User: The target is a SmpA / OmlA family protein from Cesiribacter andamanensis.

Target sequence: MSMRLLPILMLLLTGCSAEQDIQAWGRQYRQQQDYQSLKQVVARFPAGADTAYLSRLLGDPINMGFDYHYLVDSTGPDGCPVGAVFHISPEGTIDHWWLDQICE

Starting antibody Fv: VH: QVQLQQSDAELVKPGASVKISCKASGYNIIKSYIHWVKQKPEQGLEWIGYIVALFGFTKYNEKFKGKATLTADKSSSTAYMQLNSLTSEDSAVYFCKMYVGDYWGQGTTLTVSS VL: DIVMTQSQKFMSTSLGNRVSVTCKASQNIRKALAWFQQKPGQSPKTLIYSASKRESGVPDRFTGSGSGTDFTLTINNVQSEDLAEYFCQQMKSAPLTFGGGTKLEIK

Structure prediction before any mutation:
Amino acid sequence: MSMRLLPILMLLLTGCSAEQDIQAWGRQYRQQQDYQSLKQVVARFPAGADTAYLSRLLGDPINMGFDYHYLVDSTGPDGCPVGAVFHISPEGTIDHWWLDQICE
Amino acid sequence: QVQLQQSDAELVKPGASVKISCKASGYNIIKSYIHWVKQKPEQGLEWIGYIVALFGFTKYNEKFKGKATLTADKSSSTAYMQLNSLTSEDSAVYFCKMYVGDYWGQGTTLTVSS
Amino acid sequence: DIVMTQSQKFMSTSLGNRVSVTCKASQNIRKALAWFQQKPGQSPKTLIYSASKRESGVPDRFTGSGSGTDFTLTINNVQSEDLAEYFCQQMKSAPLTFGGGTKLEIK
Repeated sequence: MSMRLLPILMLLLTGCSAEQDIQAWGRQYRQQQDYQSLKQVVARFPAGADTAYLSRLLGDPINMGFDYHYLVDSTGPDGCPVGAVFHISPEGTIDHWWLDQICE
Repeated sequence: QVQLQQSDAELVKPGASVKISCKASGYNIIKSYIHWVKQKPEQGLEWIGYIVALFGFTKYNEKFKGKATLTADKSSSTAYMQLNSLTSEDSAVYFCKMYVGDYWGQGTTLTVSS
Repeated sequence: DIVMTQSQKFMSTSLGNRVSVTCKASQNIRKALAWFQQKPGQSPKTLIYSASKRESGVPDRFTGSGSGTDFTLTINNVQSEDLAEYFCQQMKSAPLTFGGGTKLEIK
């Protein structure tokens, strides 16, 4: 697989923006609920996205009202579930998000 | 539209076990934190623990470890709490609660009497 | 464990008055506090979450305030249907402890 074969193909794979990359990782999370895909989504998550975008990307959440939680099948050092938390502003946009154990 | 329906009141003898059910309708219980709460008359509310059916995660109040066991049945959208080795101190109303929103079960009265 | 203290067990008021129910945490819980109302013979009902955010369907005469260790539920223009017991609960760390409750009587 040569980087020199097709400049146009390379643009389609790498230059198709962070949005396409996040869609691929989101699809993997919806299928596997694995830590790596969730980490990649959290790292790439766009500012100003709403809950509809998030749900399309990662699927149905654990809906906390003020947060959405997306878990993986592991626990952290304190025995708490590991997952991503997405905080929902009063306007319905995601304003804060992180991946860690959830000990609330 | 979301409702948590709990099983009927129980009258049992000391030493027995009971299993209280909490069935959700109008929402997917599998992707929820289902909490259990104990209320004795004039003693307020005690948090027992929660279950997340998705992966079977549980968290218990240490006071209830060994007393309560939380389980869930994904196919029926039902959470369960089993209480073991019952004594009169276990006589109370028990509620299930979905953490999001204002969704409480109607309560299940447990009376432990000799 | 985080101890939640409601120092007033009983309060009595008249229709239309303003009352304040207080709740104190034994350590900083930021805004991880909920308020519940329980009428006699009923399940509890969520009023306030995140210290100050009103649950859907709750009248705006119920307001929550505070952060850290000191929290207040204020009921403006008290109505007859506000006859109930009010509990706080901290949501910061397990065990998720409740306050002892405050019974509101309306003359």

Model: The structures and effects described here are a structural model's predictions, plausible but not verified by measurement.

User: Numbering each chain sequentially, with H: for heavy, L: for light and no prefix for the target, the first trial makes H:L54D, H:V100G and L:K92R. H:L54 grazes Q33, H:V100 rests against N63 and M64, and L:K92 brushes C103 and E104. What happens?

Model: The set is predicted to be beneficial and becomes the parent sequence. H:D54 hydrogen-bonds to Q33 and L:R92 forms a salt bridge with E104. These polar pairings may outweigh the reduced packing at H:G100 and a lost hydrogen bond from H:K31 to the D60 backbone.

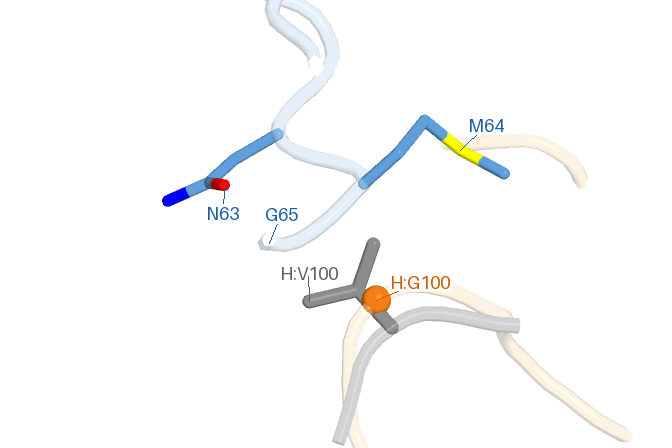
H:V100G near target N63, M64 and G65, with the old side chain gray, the new orange and target residues blue. Throughout, dashed lines are the polar contacts of just the one model drawn; some don't hold up in repeat predictions, and the text doesn't count them.

User: What about H:Y33T with H:F55I? H:Y33 contacts I62 and M64 and hydrogen-bonds to H69, while H:F55 lies against Q33, L71, V72 and D73.

Model: This ranks far lower, with no reliable binding pose. Smaller, branched side chains probably cannot replace the two rings' broad contacts.

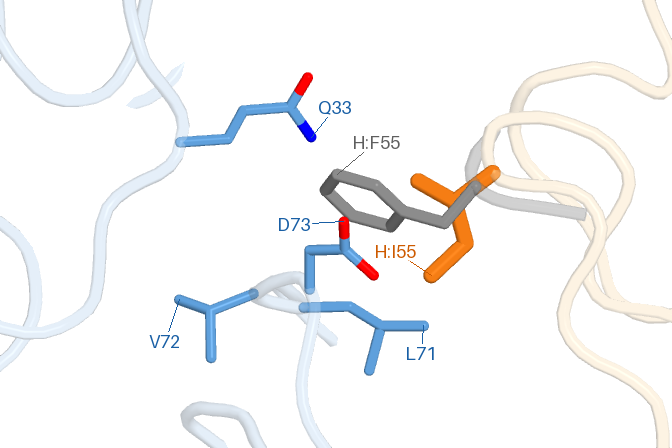
H:F55I overlaid on the parent's pose, with target Q33, L71, V72 and D73.

User: Next come H:I34M and L:L96F, where neither old residue consistently touches the target.

Model: The pair is computed to be favorable and is carried forward. H:M34 stays out of contact and L:F96 only skims C103, but H:K31 now meets P61 and I62, and H:K59 hydrogen-bonds to the G79 backbone. The benefit may be indirect, through loop positioning.

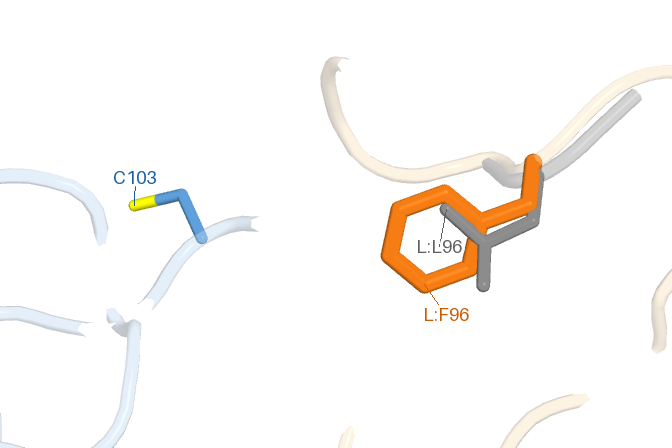
L:L96F beside target C103.

User: And H:F57Y with H:K59F? H:F57 sits against T75 and P81, and H:K59 has that bond to G79.

Model: They are predicted to be strongly deleterious. H:Y57 hydrogen-bonds to T75 but leaves P81, while H:F59 lies on G79 with no side-chain donor to offer. The bridge from L:R92 to E104 also disappears. Two bulky rings may suit this loop poorly.

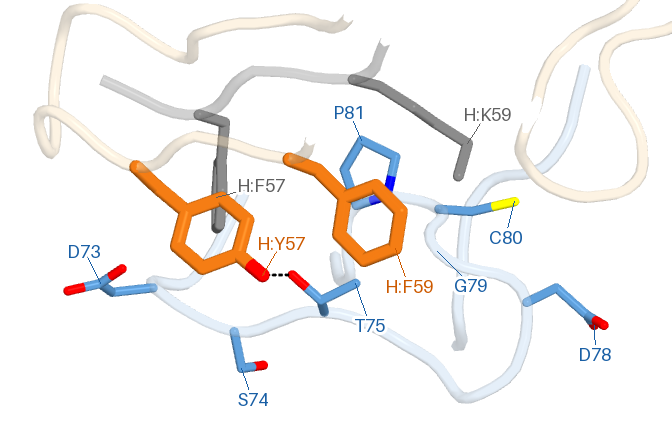
H:F57Y and H:K59F along target D73 to T75 and D78 to P81.

User: Suppose H:F57L is paired with L:K53R, where the lysine just reaches H87.

Model: That ranks higher and becomes the parent sequence. H:L57 settles against S74 and T75, and L:R53 grazes F66 and H87. H:Y33 gains P81, H:Y50 replaces H:K59 in bonding to the G79 backbone, and L:M91 meets E104 as L:R92 loses its bridge there. The smaller leucine may let the interface reseat, though its contribution is not isolated.

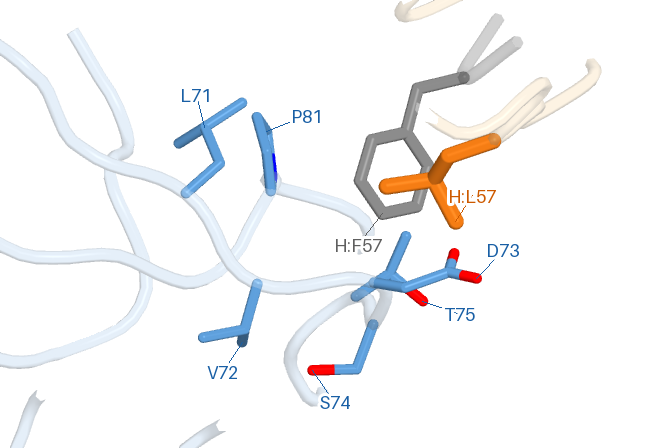
H:F57L beside target L71 to T75 and P81.

User: How do H:S32G and L:S93T fare? H:S32 brushes I62, and L:S93 both contacts and hydrogen-bonds to D78.

Model: The result is computed to be strongly unfavorable. Both positions keep their contacts, yet H:K31 leaves P61 and I62, and H:Y33 loses its bond to H69. Glycine's flexibility might unsettle the first heavy-chain loop.

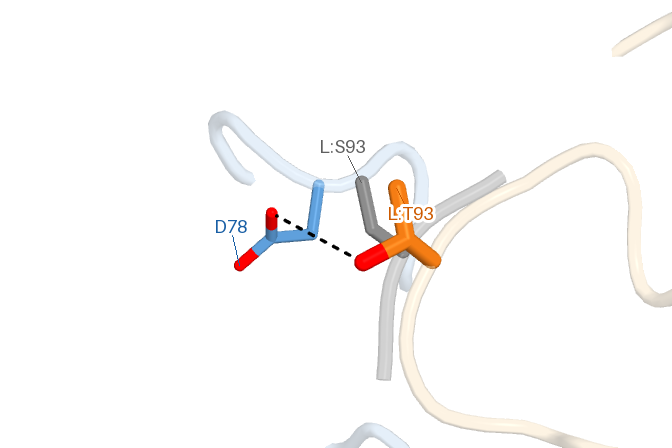
L:S93T beside target D78.

User: Now try H:G100V, L:R92K and L:A94L. H:G100 skims I62 to M64, L:R92 now bridges to D78, and L:A94 shares a backbone hydrogen bond with D78.

Model: The trio ranks much lower. H:V100 makes only faint contact, L:K92 keeps the bridge, and L:L94 keeps the backbone bond while reaching G79. However, L:S93 loses its bond to D78, and H:L57 and H:K59 leave S74 and G79. Added bulk may displace this target loop.

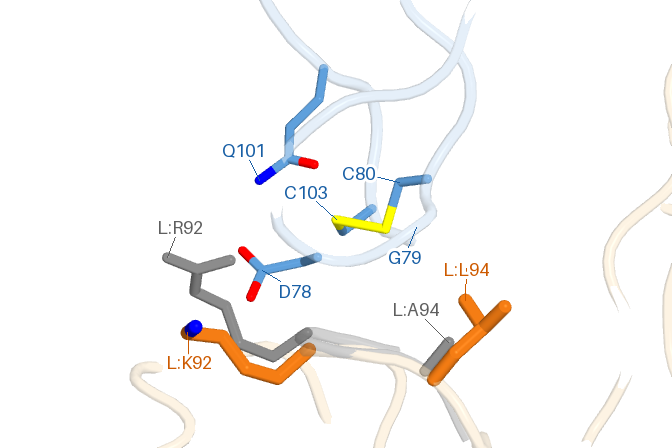
L:R92K and L:A94L near target D78 to C80, Q101 and C103.

User: What of L:A32K and L:S93Y, given that L:A32 touches E104 and L:S93 holds D78?

Model: They are predicted to be deleterious. L:K32 forms a salt bridge with E104, but L:Y93 leaves D78 and merely grazes C103. H:Y33 loses P81 and H:Y50 its bond to G79, losses that the new charge pair apparently cannot offset.

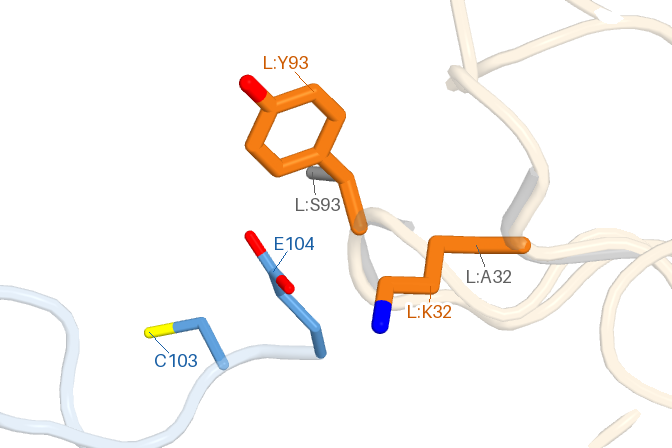
L:A32K and L:S93Y near target C103 and E104, with the parent overlaid on the new pose.

User: Consider H:F55Y with L:R92Q, altering the ring on Q33 and L71 to D73, and the bridge to D78.

Model: This is computed to be highly unfavorable. The pose shifts, and neither new residue keeps a steady contact. Removing the charge while adding a hydroxyl to a packed ring may disturb two anchors at once.

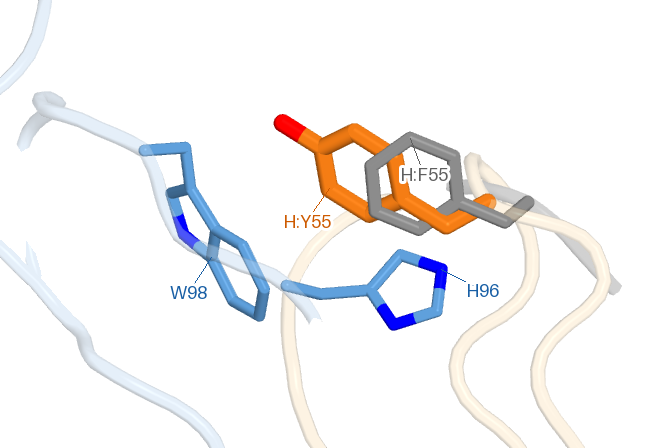
H:F55Y near target H96 and W98, with the parent overlaid on the new pose.

User: And H:S32L with L:R92H, which replace the light touch on I62 and that same bridge?

Model: The variant ranks far lower and has no dependable pose. Histidine is shorter than arginine and mostly uncharged, so it probably pairs poorly with D78, though leucine could also crowd its own loop.

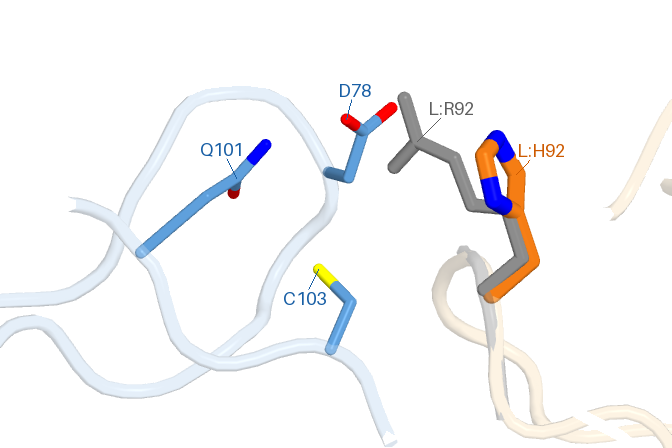
L:R92H overlaid on the parent's pose, with target D78, Q101 and C103.

User: What happens with L:Y49Q and L:S93R? L:Y49 rests on F66, and L:S93 bonds to D78.

Model: The pair is predicted to be neutral, so the parent sequence stays. L:Q49 leaves F66 and brushes M64, while L:R93 touches D78 without the hydrogen bond. Neither original interaction seems essential, although the substitutions could offset each other.

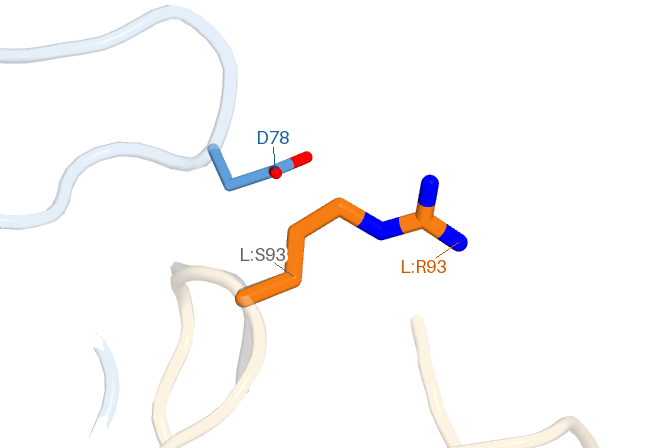
L:S93R beside target D78.

User: Suppose L:S93R accompanies H:Y33K instead. H:Y33 now contacts I62, L71 and P81 and bonds to H69.

Model: That is predicted to be severely deleterious, and no credible pose emerges. Since L:S93R is tolerated in the previous trial, suspicion falls on putting a charged, flexible lysine among largely nonpolar neighbors.

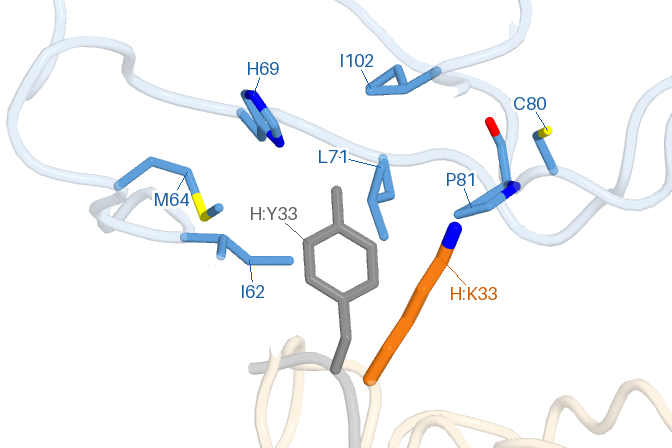
H:Y33K overlaid on the parent's pose, with target residues including I62, H69, L71 and P81.

User: How about H:Y99R, L:Y49Q and L:S93D? The old residues graze M64, rest on F66 and bond to D78, respectively.

Model: Together they rank lower. H:R99 lies against M64, but L:Q49 and L:D93 make no steady contact, and the heavy chain loses interactions with S74, G79 and P81. Repulsion between L:D93 and D78 is a plausible contributor.

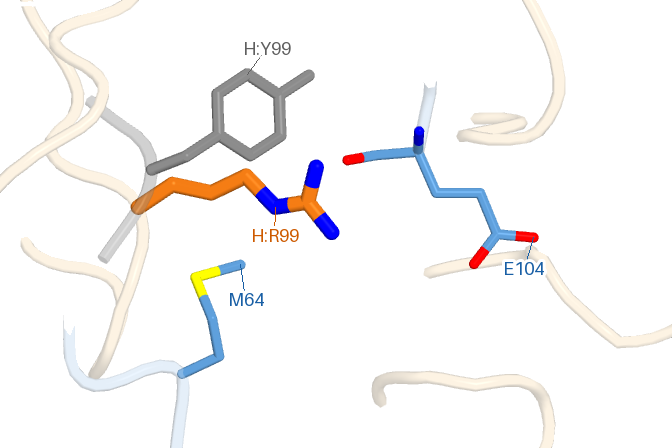
H:Y99R near target M64 and E104.

User: Take H:Y50R with L:A94P. H:Y50 bonds to the G79 backbone and touches P81, and L:A94 has its backbone bond to D78.

Model: These are computed to be unfavorable. H:R50 keeps P81 and L:P94 meets C80, but both hydrogen bonds vanish, as does the bridge from L:R92 to D78. Proline has no backbone NH to donate, which may help explain the loss.

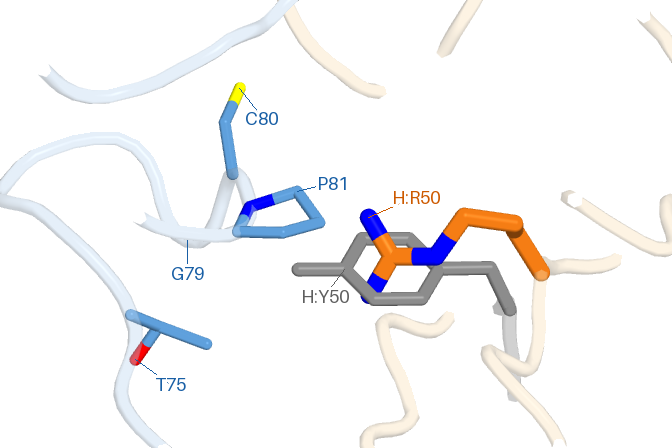
H:Y50R near target T75, G79, C80 and P81.

User: What if H:F55Y comes with L:R53K? H:F55 covers Q33 and L71 to D73, while L:R53 skims F66 and H87.

Model: The combination ranks lower. H:Y55 hydrogen-bonds to Y29 and the L71 backbone and gains I62, but leaves D73, while L:K53 loses contact. H:K31 trades P61 and I62 for a bond to the D60 backbone. The extra hydrogen bonds may come at the cost of better packing.

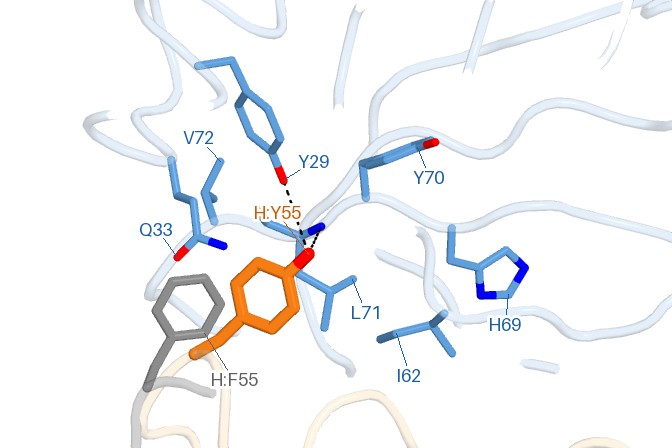
H:F55Y among target residues including Y29, Q33, I62, L71 and V72.

User: Which design is best overall, and what does this target want?

Model: The best carries H:L54D, H:V100G, L:K92R, H:I34M, L:L96F, H:F57L and L:K53R. It ranks far above the start, with a confidently modelled interface.

Final sequence: VH: QVQLQQSDAELVKPGASVKISCKASGYNIIKSYMHWVKQKPEQGLEWIGYIVADFGLTKYNEKFKGKATLTADKSSSTAYMQLNSLTSEDSAVYFCKMYGGDYWGQGTTLTVSS VL: DIVMTQSQKFMSTSLGNRVSVTCKASQNIRKALAWFQQKPGQSPKTLIYSASRRESGVPDRFTGSGSGTDFTLTINNVQSEDLAEYFCQQMRSAPFTFGGGTKLEIK

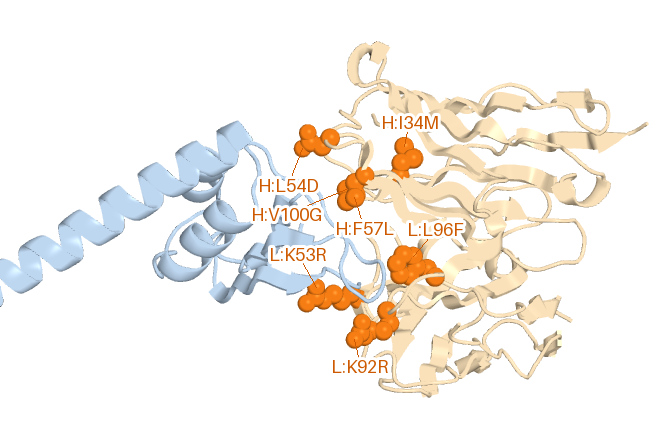
The final complex, with the target pale blue, the binder pale orange and substituted side chains as orange spheres.

Substitutions were always tried in groups, so individual roles are inferred. The predictions favor aromatic anchors on the heavy chain: H:Y33 against I62, L71 and P81 with a bond to H69, H:F55 over Q33 and L71 to D73, and H:Y50 bonding to the G79 backbone. Around them, they favor an acceptor at H:D54 for Q33, a compact hydrophobic H:L57 on S74 and T75, and H:K31 lying along D60 to I62.

On the light chain, they favor surrounding D78 with a positive L:R92, a small polar L:S93 and the backbone of L:A94, with L:F96 against C80. L:Y49 appears more replaceable.

They disfavor combinations that remove the anchoring rings, put tyrosine at H:55, replace H:S32, strip the charge from L:R92 or place an acid opposite D78. A new hydrogen bond or salt bridge is not expected to help if the surrounding fit suffers.